The binder covers a mostly helical surface of a helix-turn-helix protein from Algoriphagus, where leucine and isoleucine side chains lie among charged and polar ones. Computation, not experiment, supplies every structure and decides whether a mutation strengthens, weakens or preserves binding.

Target sequence: MNHFILTESKRIEEIQTKLVQIESILLQTKTGLPNLLRTSEIKKILKIKDSTLATLRSNGTLPFVKIAGTIYYREEDIQNLIEKNYSGNDN

Starting nanobody: DVQLVESGGGLVQPGGSLRLSCAYSGSTSSIANMDWYRQAPGKERELVAGILVPKSGGADSTNYADSVKGRFTISRDSAKNTVYLQMNSLKPEDTAVYYCNAVTLRRGRVTDYWGQGTQVTVSS

Computed backbone of the complex, before any changes:
């Protein structure tokens, strides 16, 4: 039972990863905006909570693009945040 | 195609110290973040410490879980392609398999890579 559930979760994660990659390719084709990332992807890099991310958006620290109600982030803006040594959590 | 190999685990008495190493290789220029995670028996894997790696070669930014702040130090030697976790004042609660994780960001793709893990046991 538990092994079966864990294996299923890994397959679901793999499918979700591929869907995000396909979405990125389609957005590049339709919008001309290359290298867009979703919230789940930038959280892997920055290791921050949703509330911290919302603060970074609202105070202008992290620019974002809203397309059809979905928030995306440019890769270059994530790299710029890393260059500023922002941890996104307490000092 | 990033490869990670952890080392330096072992058995240590409470209050002792260990230094873990994570050698990384492959497409390393796209690494944006490197972390140490740990997983105790019967528990979920948890973040211990992390490093954000700026492409400019500027200073790394570090972060720590509250449970290890002041006791553990993460560092990186870019010349050796190695990340370290210095663990001081070890407690039985620090017993776990420690995993190195690297997150790459390139051309709109985010990928993470994991090592095989190294066992740390804190016991008298």
């Amino acid at each position: 039972m538990n092994h079966f559930i864990l294996t299923e979760s890994k397959r679901i994660e793999e499918i979700q990863t591929k869907l995000v990659q396909i979405e990125s390719i389609l957005l590049q084709t339709k919008t001309g905006l290359p290298n867009l990332l979703r919230t789940s992807e930038i959280k892997k890099i920055l290791k921050i909570k949703d509330s911290t991310l919302a603060t970074l958006r609202s105070n202008g620290t992290l620019p974002f693009v809203k397309i059809a109600g979905t928030i995306y982030y440019r890769e270059e803006d994530i790299q710029n945040l890393i260059e500023k040594n922002y941890s996104g959590n307490d000092n | 195609d990033v490869q990670l190999v952890e080392s330096g685990g072992g058995l240590v008495q409470p209050g002792g110290s260990l230094r873990l190493s994570c050698a990384y290789s492959g497409s390393t220029s796209s690494i944006a973040n490197m972390d140490w995670y740990r997983q105790a028996p019967g528990k979920e894997r948890e973040l211990v410490a992390g490093i954000l790696v700026p492409k400019s070669g500027g200073a790394d930014s570090t972060n720590y879980a509250d449970s290890v702040k002041g006791r553990f130090t993460i560092s990186r030697d870019s010349a050796k392609n190695t990340v370290y976790l210095q663990m001081n004042s070890l407690k039985p609660e620090d017993t776990a398999v420690y995993y190195c994780n690297a997150v790459t960001l390139r051309r709109g793709r985010v990928t993470d890579y994991w090592g095989q893990g190294t066992q740390v046991t804190v016991s008298s």

Numbering runs sequentially along each chain and follows no antibody scheme. Every mutation is in the nanobody and is made on the running best, initially the starting design.

## Round 1: L52D

L52, in CDR2, packs against target I45, L46 and I82. With L52D, predicted binding is much weaker, and the mutation is dropped. No reliable pose emerges, probably because burying a carboxylate against these hydrocarbon side chains strips it of water without providing a partner.

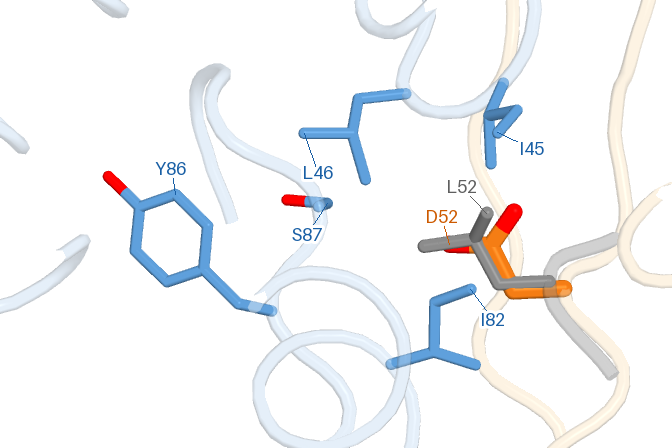
L52D overlaid on the earlier pose near target I45, L46 and I82, with the old side chain gray, the new one orange and target residues blue. Only one of the repeated predictions is pictured each time, with dashes for its possible hydrogen bonds; a bond that most other predictions lack is treated as absent in the text.

## Round 2: L52D and V110Y

L52D is paired with V110Y in CDR3, where valine contacts target L37, E41, K44 and I45. The pair underperforms badly in silico and is discarded. The complex cannot be modelled with confidence, but L52D alone has that effect, so little is learned about tyrosine.

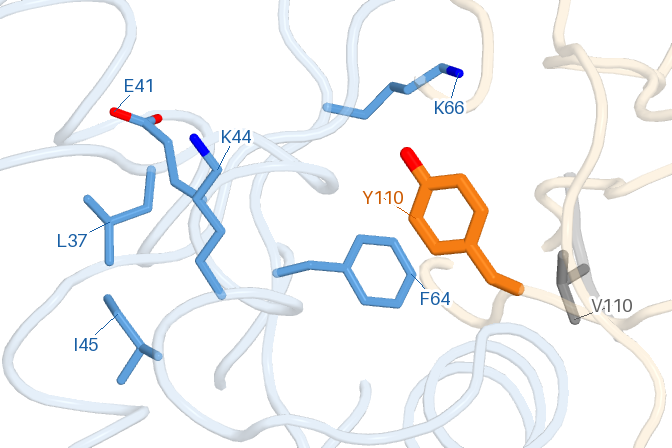
V110Y near target L37, E41, K44 and I45.

## Round 3: L52P

L52P puts proline in place of the leucine facing target I45, L46 and I82. The predicted loss is large, and leucine stays. Again there is no dependable pose. Proline is nonpolar but short and constrains the backbone, suggesting that this site needs leucine's reach or shape as well as its hydrophobicity.

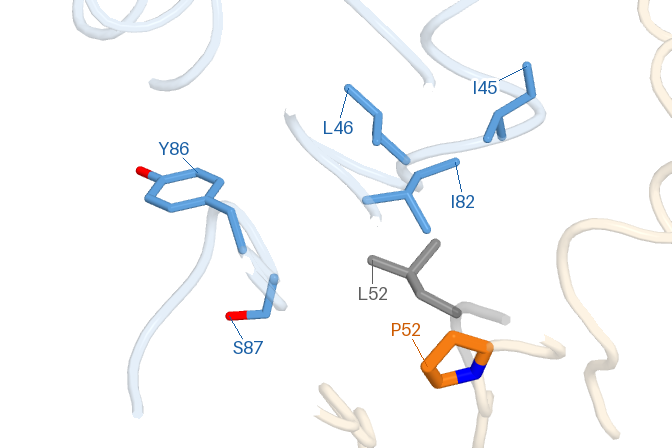
L52P overlaid on the earlier pose near target I45, L46 and I82.

## Round 4: R107Y and V110I

In CDR3, the backbone of R107 hydrogen-bonds to target E75, while V110 rests on target L37, E41, K44 and I45. Predicted binding is sharply reduced, and neither mutation is kept. The variant has no convincing placement. Added bulk may crowd the loop, though either residue could be responsible.

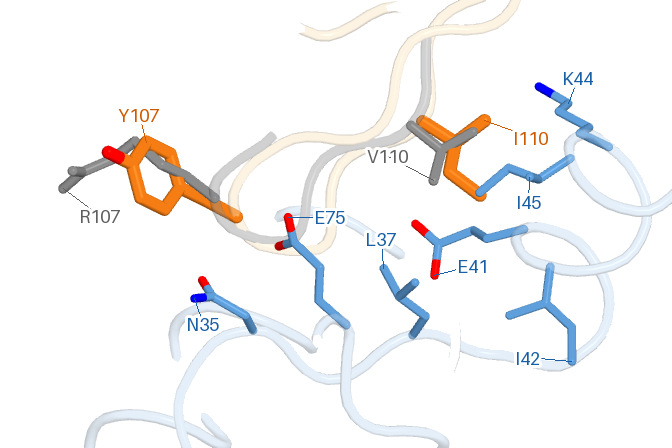
R107Y and V110I overlaid on the earlier pose near target N35, L37, I45 and E75.

## Round 5: P54F

P54, in CDR2, lies against target I82 and E83. P54F brings a large predicted loss and is set aside. With no trustworthy pose, the cause is uncertain: the aromatic ring may not fit, or the loop may depend on proline's rigidity.

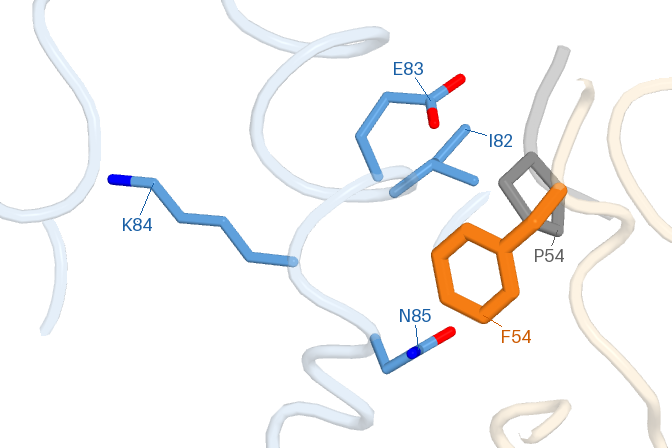
P54F overlaid on the earlier pose near target I82 and E83.

## Round 6: N101E

N101, at the base of CDR3, only grazes target K47. Predicted binding is stronger with N101E, which enters the running best. The longer, negatively charged side chain forms a salt bridge with K47, the likely source of the gain. Nanobody S61 adds a hydrogen bond to target N85, while N33 loses its bond to target K47 and V103 its packing on target I45.

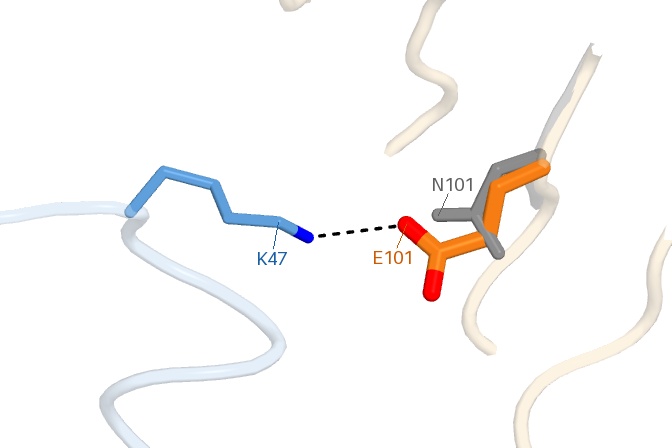
N101E beside target K47.

## Round 7: S56H and G108I

S56, in CDR2, hydrogen-bonds to target E83 through both backbone and side chain, and the backbone of G108, in CDR3, bonds to target E75. The double mutant greatly underperforms in silico and is rejected. No credible pose is found. Both sites may need small residues to bring the backbone close, but their effects cannot be separated.

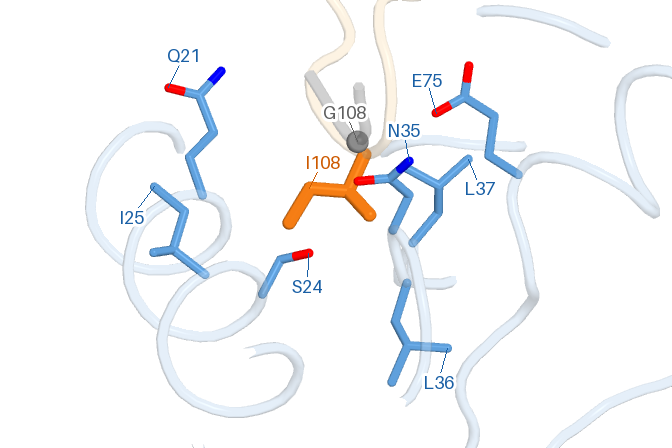
G108I overlaid on the earlier pose near target N35, L36, L37 and E75.

## Round 8: D35E

D35, in CDR1, packs against target K47 and forms a salt bridge with it. Predicted binding is far weaker with D35E, so it is not retained. The pose becomes unreliable. Since the charge is the same, the extra methylene may overcrowd a site that nanobody E101 also occupies.

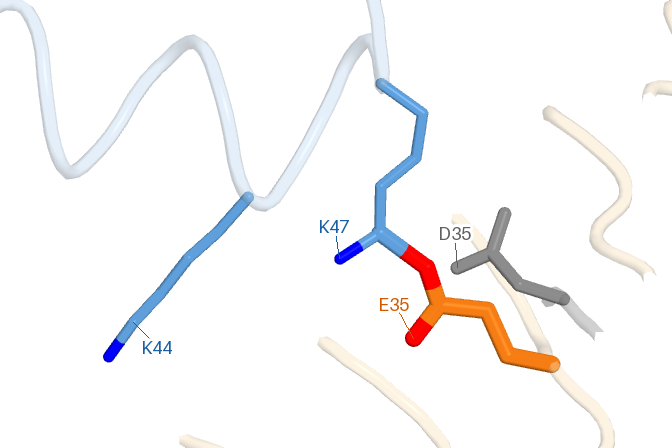
D35E near target K44 and K47.

## Round 9: R106F

R106, in CDR3, makes only marginal contact with target E75. Predicted binding is essentially unchanged by R106F, and the running best stands. Phenylalanine is just as peripheral, so its ring probably finds little to bury against. Shifts elsewhere, including restored V103 packing on target I45 and loss of the R107 backbone bond to target E75, have no clear net effect.

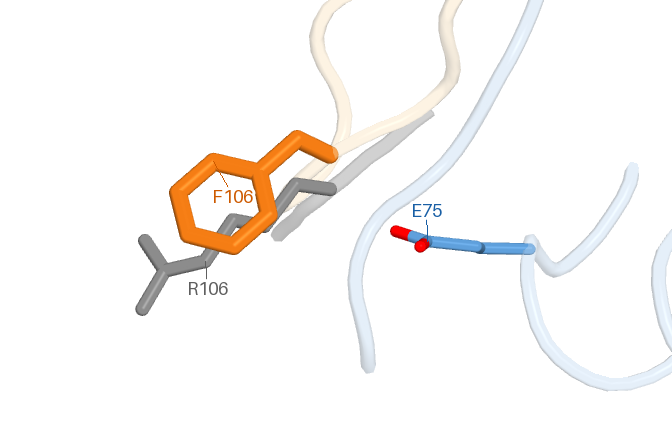
R106F beside target E75.

## Round 10: N33S

N33, in CDR1, now packs against target I45. N33S yields a predicted gain and is carried forward. Serine keeps that packing and hydrogen-bonds to the I45 backbone, and nanobody V103 regains contact with I45. Hydrogen bonds from nanobody S61 to target N85 and V110 to target Q21 are lost. The shorter polar side chain probably fits better beside the target backbone.

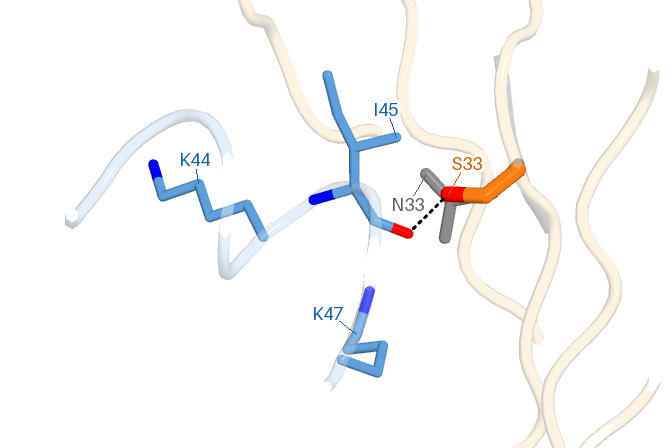
N33S near target K44, I45 and K47.

## Round 11: R107E

R107 holds target E75 through a backbone hydrogen bond. R107E leaves predicted binding about the same and is not adopted. Glutamate only brushes target N35 and E75, so neither the arginine's charge nor this particular bond appears essential.

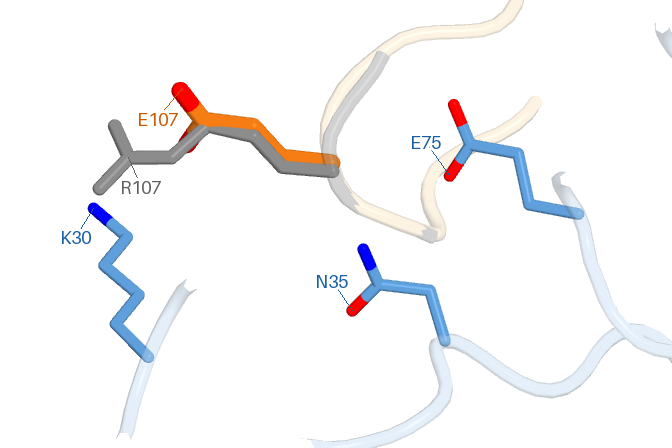
R107E near target K30, N35 and E75.

## Round 12: A59Y

A59, in CDR2, has slight contact with target N85. A59Y performs on a par with the running best in silico and is left out. Tyrosine packs against N85, and nanobody L52 regains packing on target I82. Covering a polar loop residue may simply contribute little.

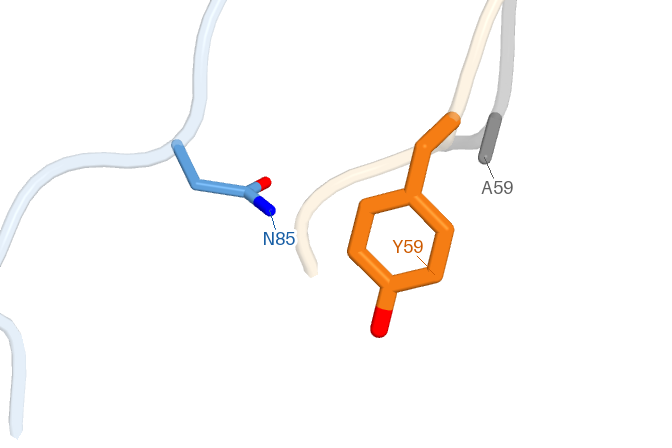
A59Y beside target N85.

## Round 13: A32P and S56D

A32, in CDR1, lightly touches target I45 and I82, while S56 hydrogen-bonds to target E83. Together the mutations cause a large predicted loss and are discarded. The model gives no reliable arrangement. Aspartate could repel E83 and cannot donate serine's side-chain hydrogen bond, but proline might equally distort CDR1.

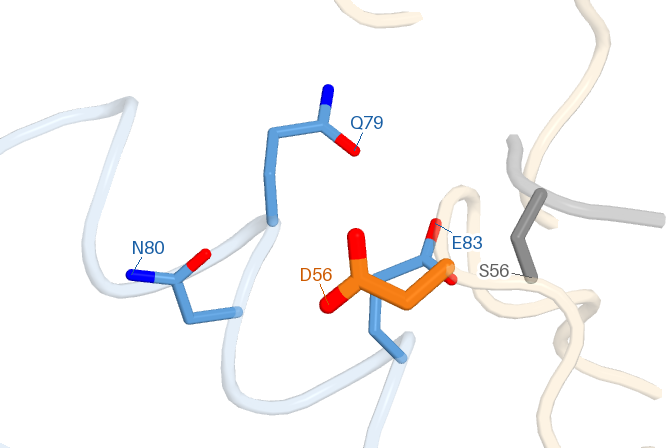
S56D overlaid on the earlier pose near target Q79, N80 and E83.

## Round 14: R106E

R106E reverses the charge of a residue that just reaches target E75. There is no appreciable predicted change, and arginine remains. Glutamate makes the same faint contact, which, like the phenylalanine result, suggests a largely solvent-facing side chain.

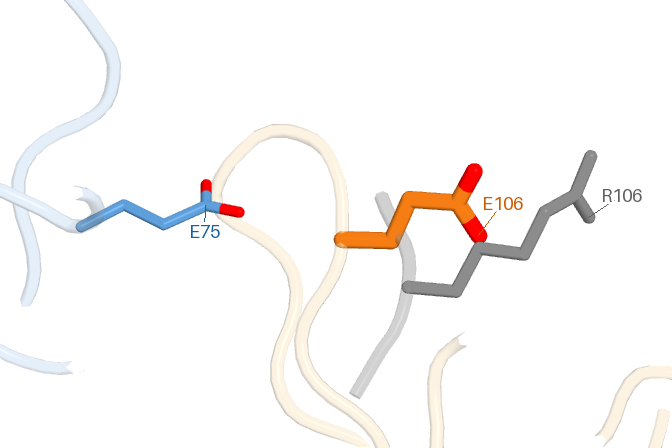
R106E beside target E75.

## Round 15: R107G

R107G removes the side chain from a residue whose backbone bonds to target E75. Predicted binding holds roughly steady, and the running best is unchanged. Glycine preserves the hydrogen bond, further evidence that the arginine side chain is dispensable.

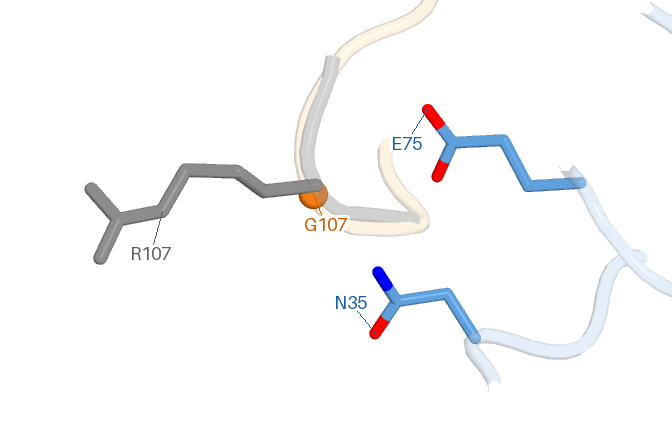
R107G near target N35 and E75.

## Round 16: V53K and L105I

V53, in CDR2, skims target I82, whereas L105, in CDR3, nestles among target L37, I45, E75, I78 and Q79. Predicted binding is greatly reduced, and both mutations are dropped. K53 remains peripheral, but I105 loses L37, I78 and Q79. Nanobody S33 and V110 also lose packing on target I45 and K44, respectively. Isoleucine's branching near the backbone may keep it from filling the site, although the lysine could contribute to the loss.

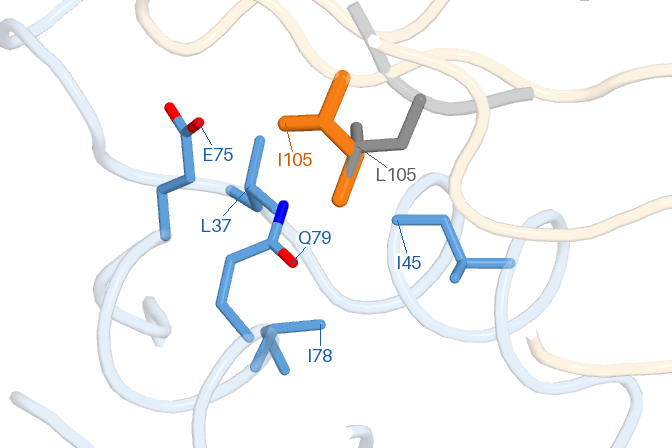
L105I near target L37, I45, E75, I78 and Q79.

## Round 17: D35G and L105M

D35 forms a salt bridge with target K47, and L105 sits against target L37, I45, E75, I78 and Q79. This pair outperforms the running best in silico and is kept.

Flexible, unbranched M105 retains all of leucine's partners. G35 gives up the salt bridge, but framework Y37 now hydrogen-bonds to K47 instead of packing on it, and framework N63 bonds to the K47 backbone. Nanobody L52 exchanges target I45 for I82, and S33 loses its packing on I45. Removing aspartate may relieve crowding around K47, consistent with the D35E result, but neither mutation can be credited alone.

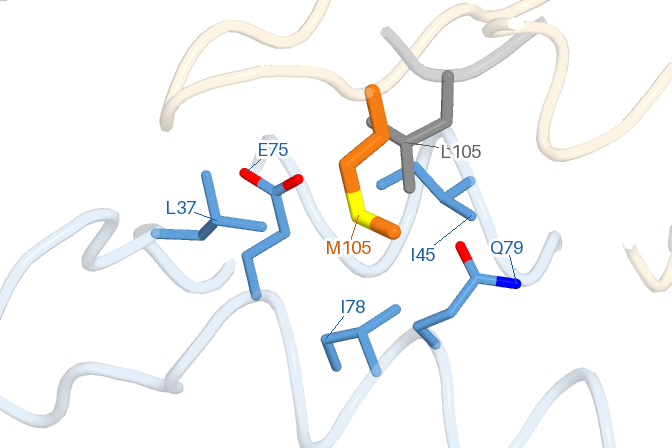
L105M near target L37, I45, E75, I78 and Q79.

## The final design

The best design overall carries N33S, D35G, N101E and L105M. Its predicted binding is much stronger than that of the starting nanobody, and its interface is modelled with moderate confidence.

Final sequence: DVQLVESGGGLVQPGGSLRLSCAYSGSTSSIASMGWYRQAPGKERELVAGILVPKSGGADSTNYADSVKGRFTISRDSAKNTVYLQMNSLKPEDTAVYYCEAVTMRRGRVTDYWGQGTQVTVSS

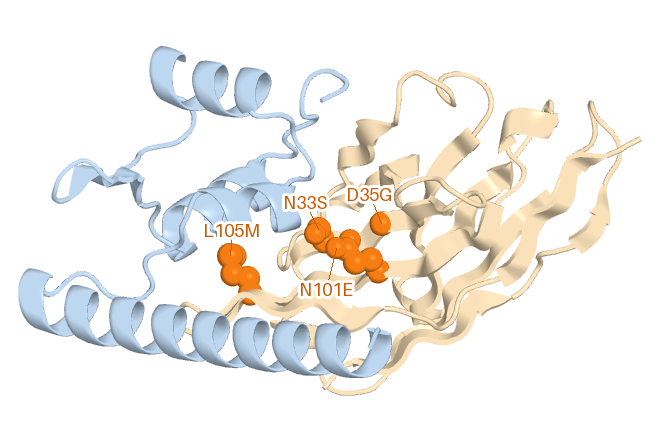
The final complex, with the target pale blue, the nanobody pale orange and side chains that differ from the start as orange spheres.

## What the target wants

The predictions favor aliphatic side chains over the target's hydrophobic patch: leucine at nanobody position 52 against L46 and I82, and methionine or leucine at 105 against L37, I45 and I78. Nanobody V103 and V110 complete this cover.

Around the patch, they favor glutamate at 101 to pair with target K47 and serine at 33 to bond with the target I45 backbone. Glycine at 35 is supported only alongside M105. Nanobody P54, S56 and G108 hold CDR2 and CDR3 against target E83 and E75 and are best retained, although the evidence for S56 and G108 comes from paired mutations.

The clearest changes to avoid are aspartate or proline at 52, phenylalanine at 54, and glutamate at 35 alongside E101. Isoleucine at 105 and larger residues at 110 are suspect but untested alone. Single substitutions at 59, 106 and 107 make little difference to predicted binding.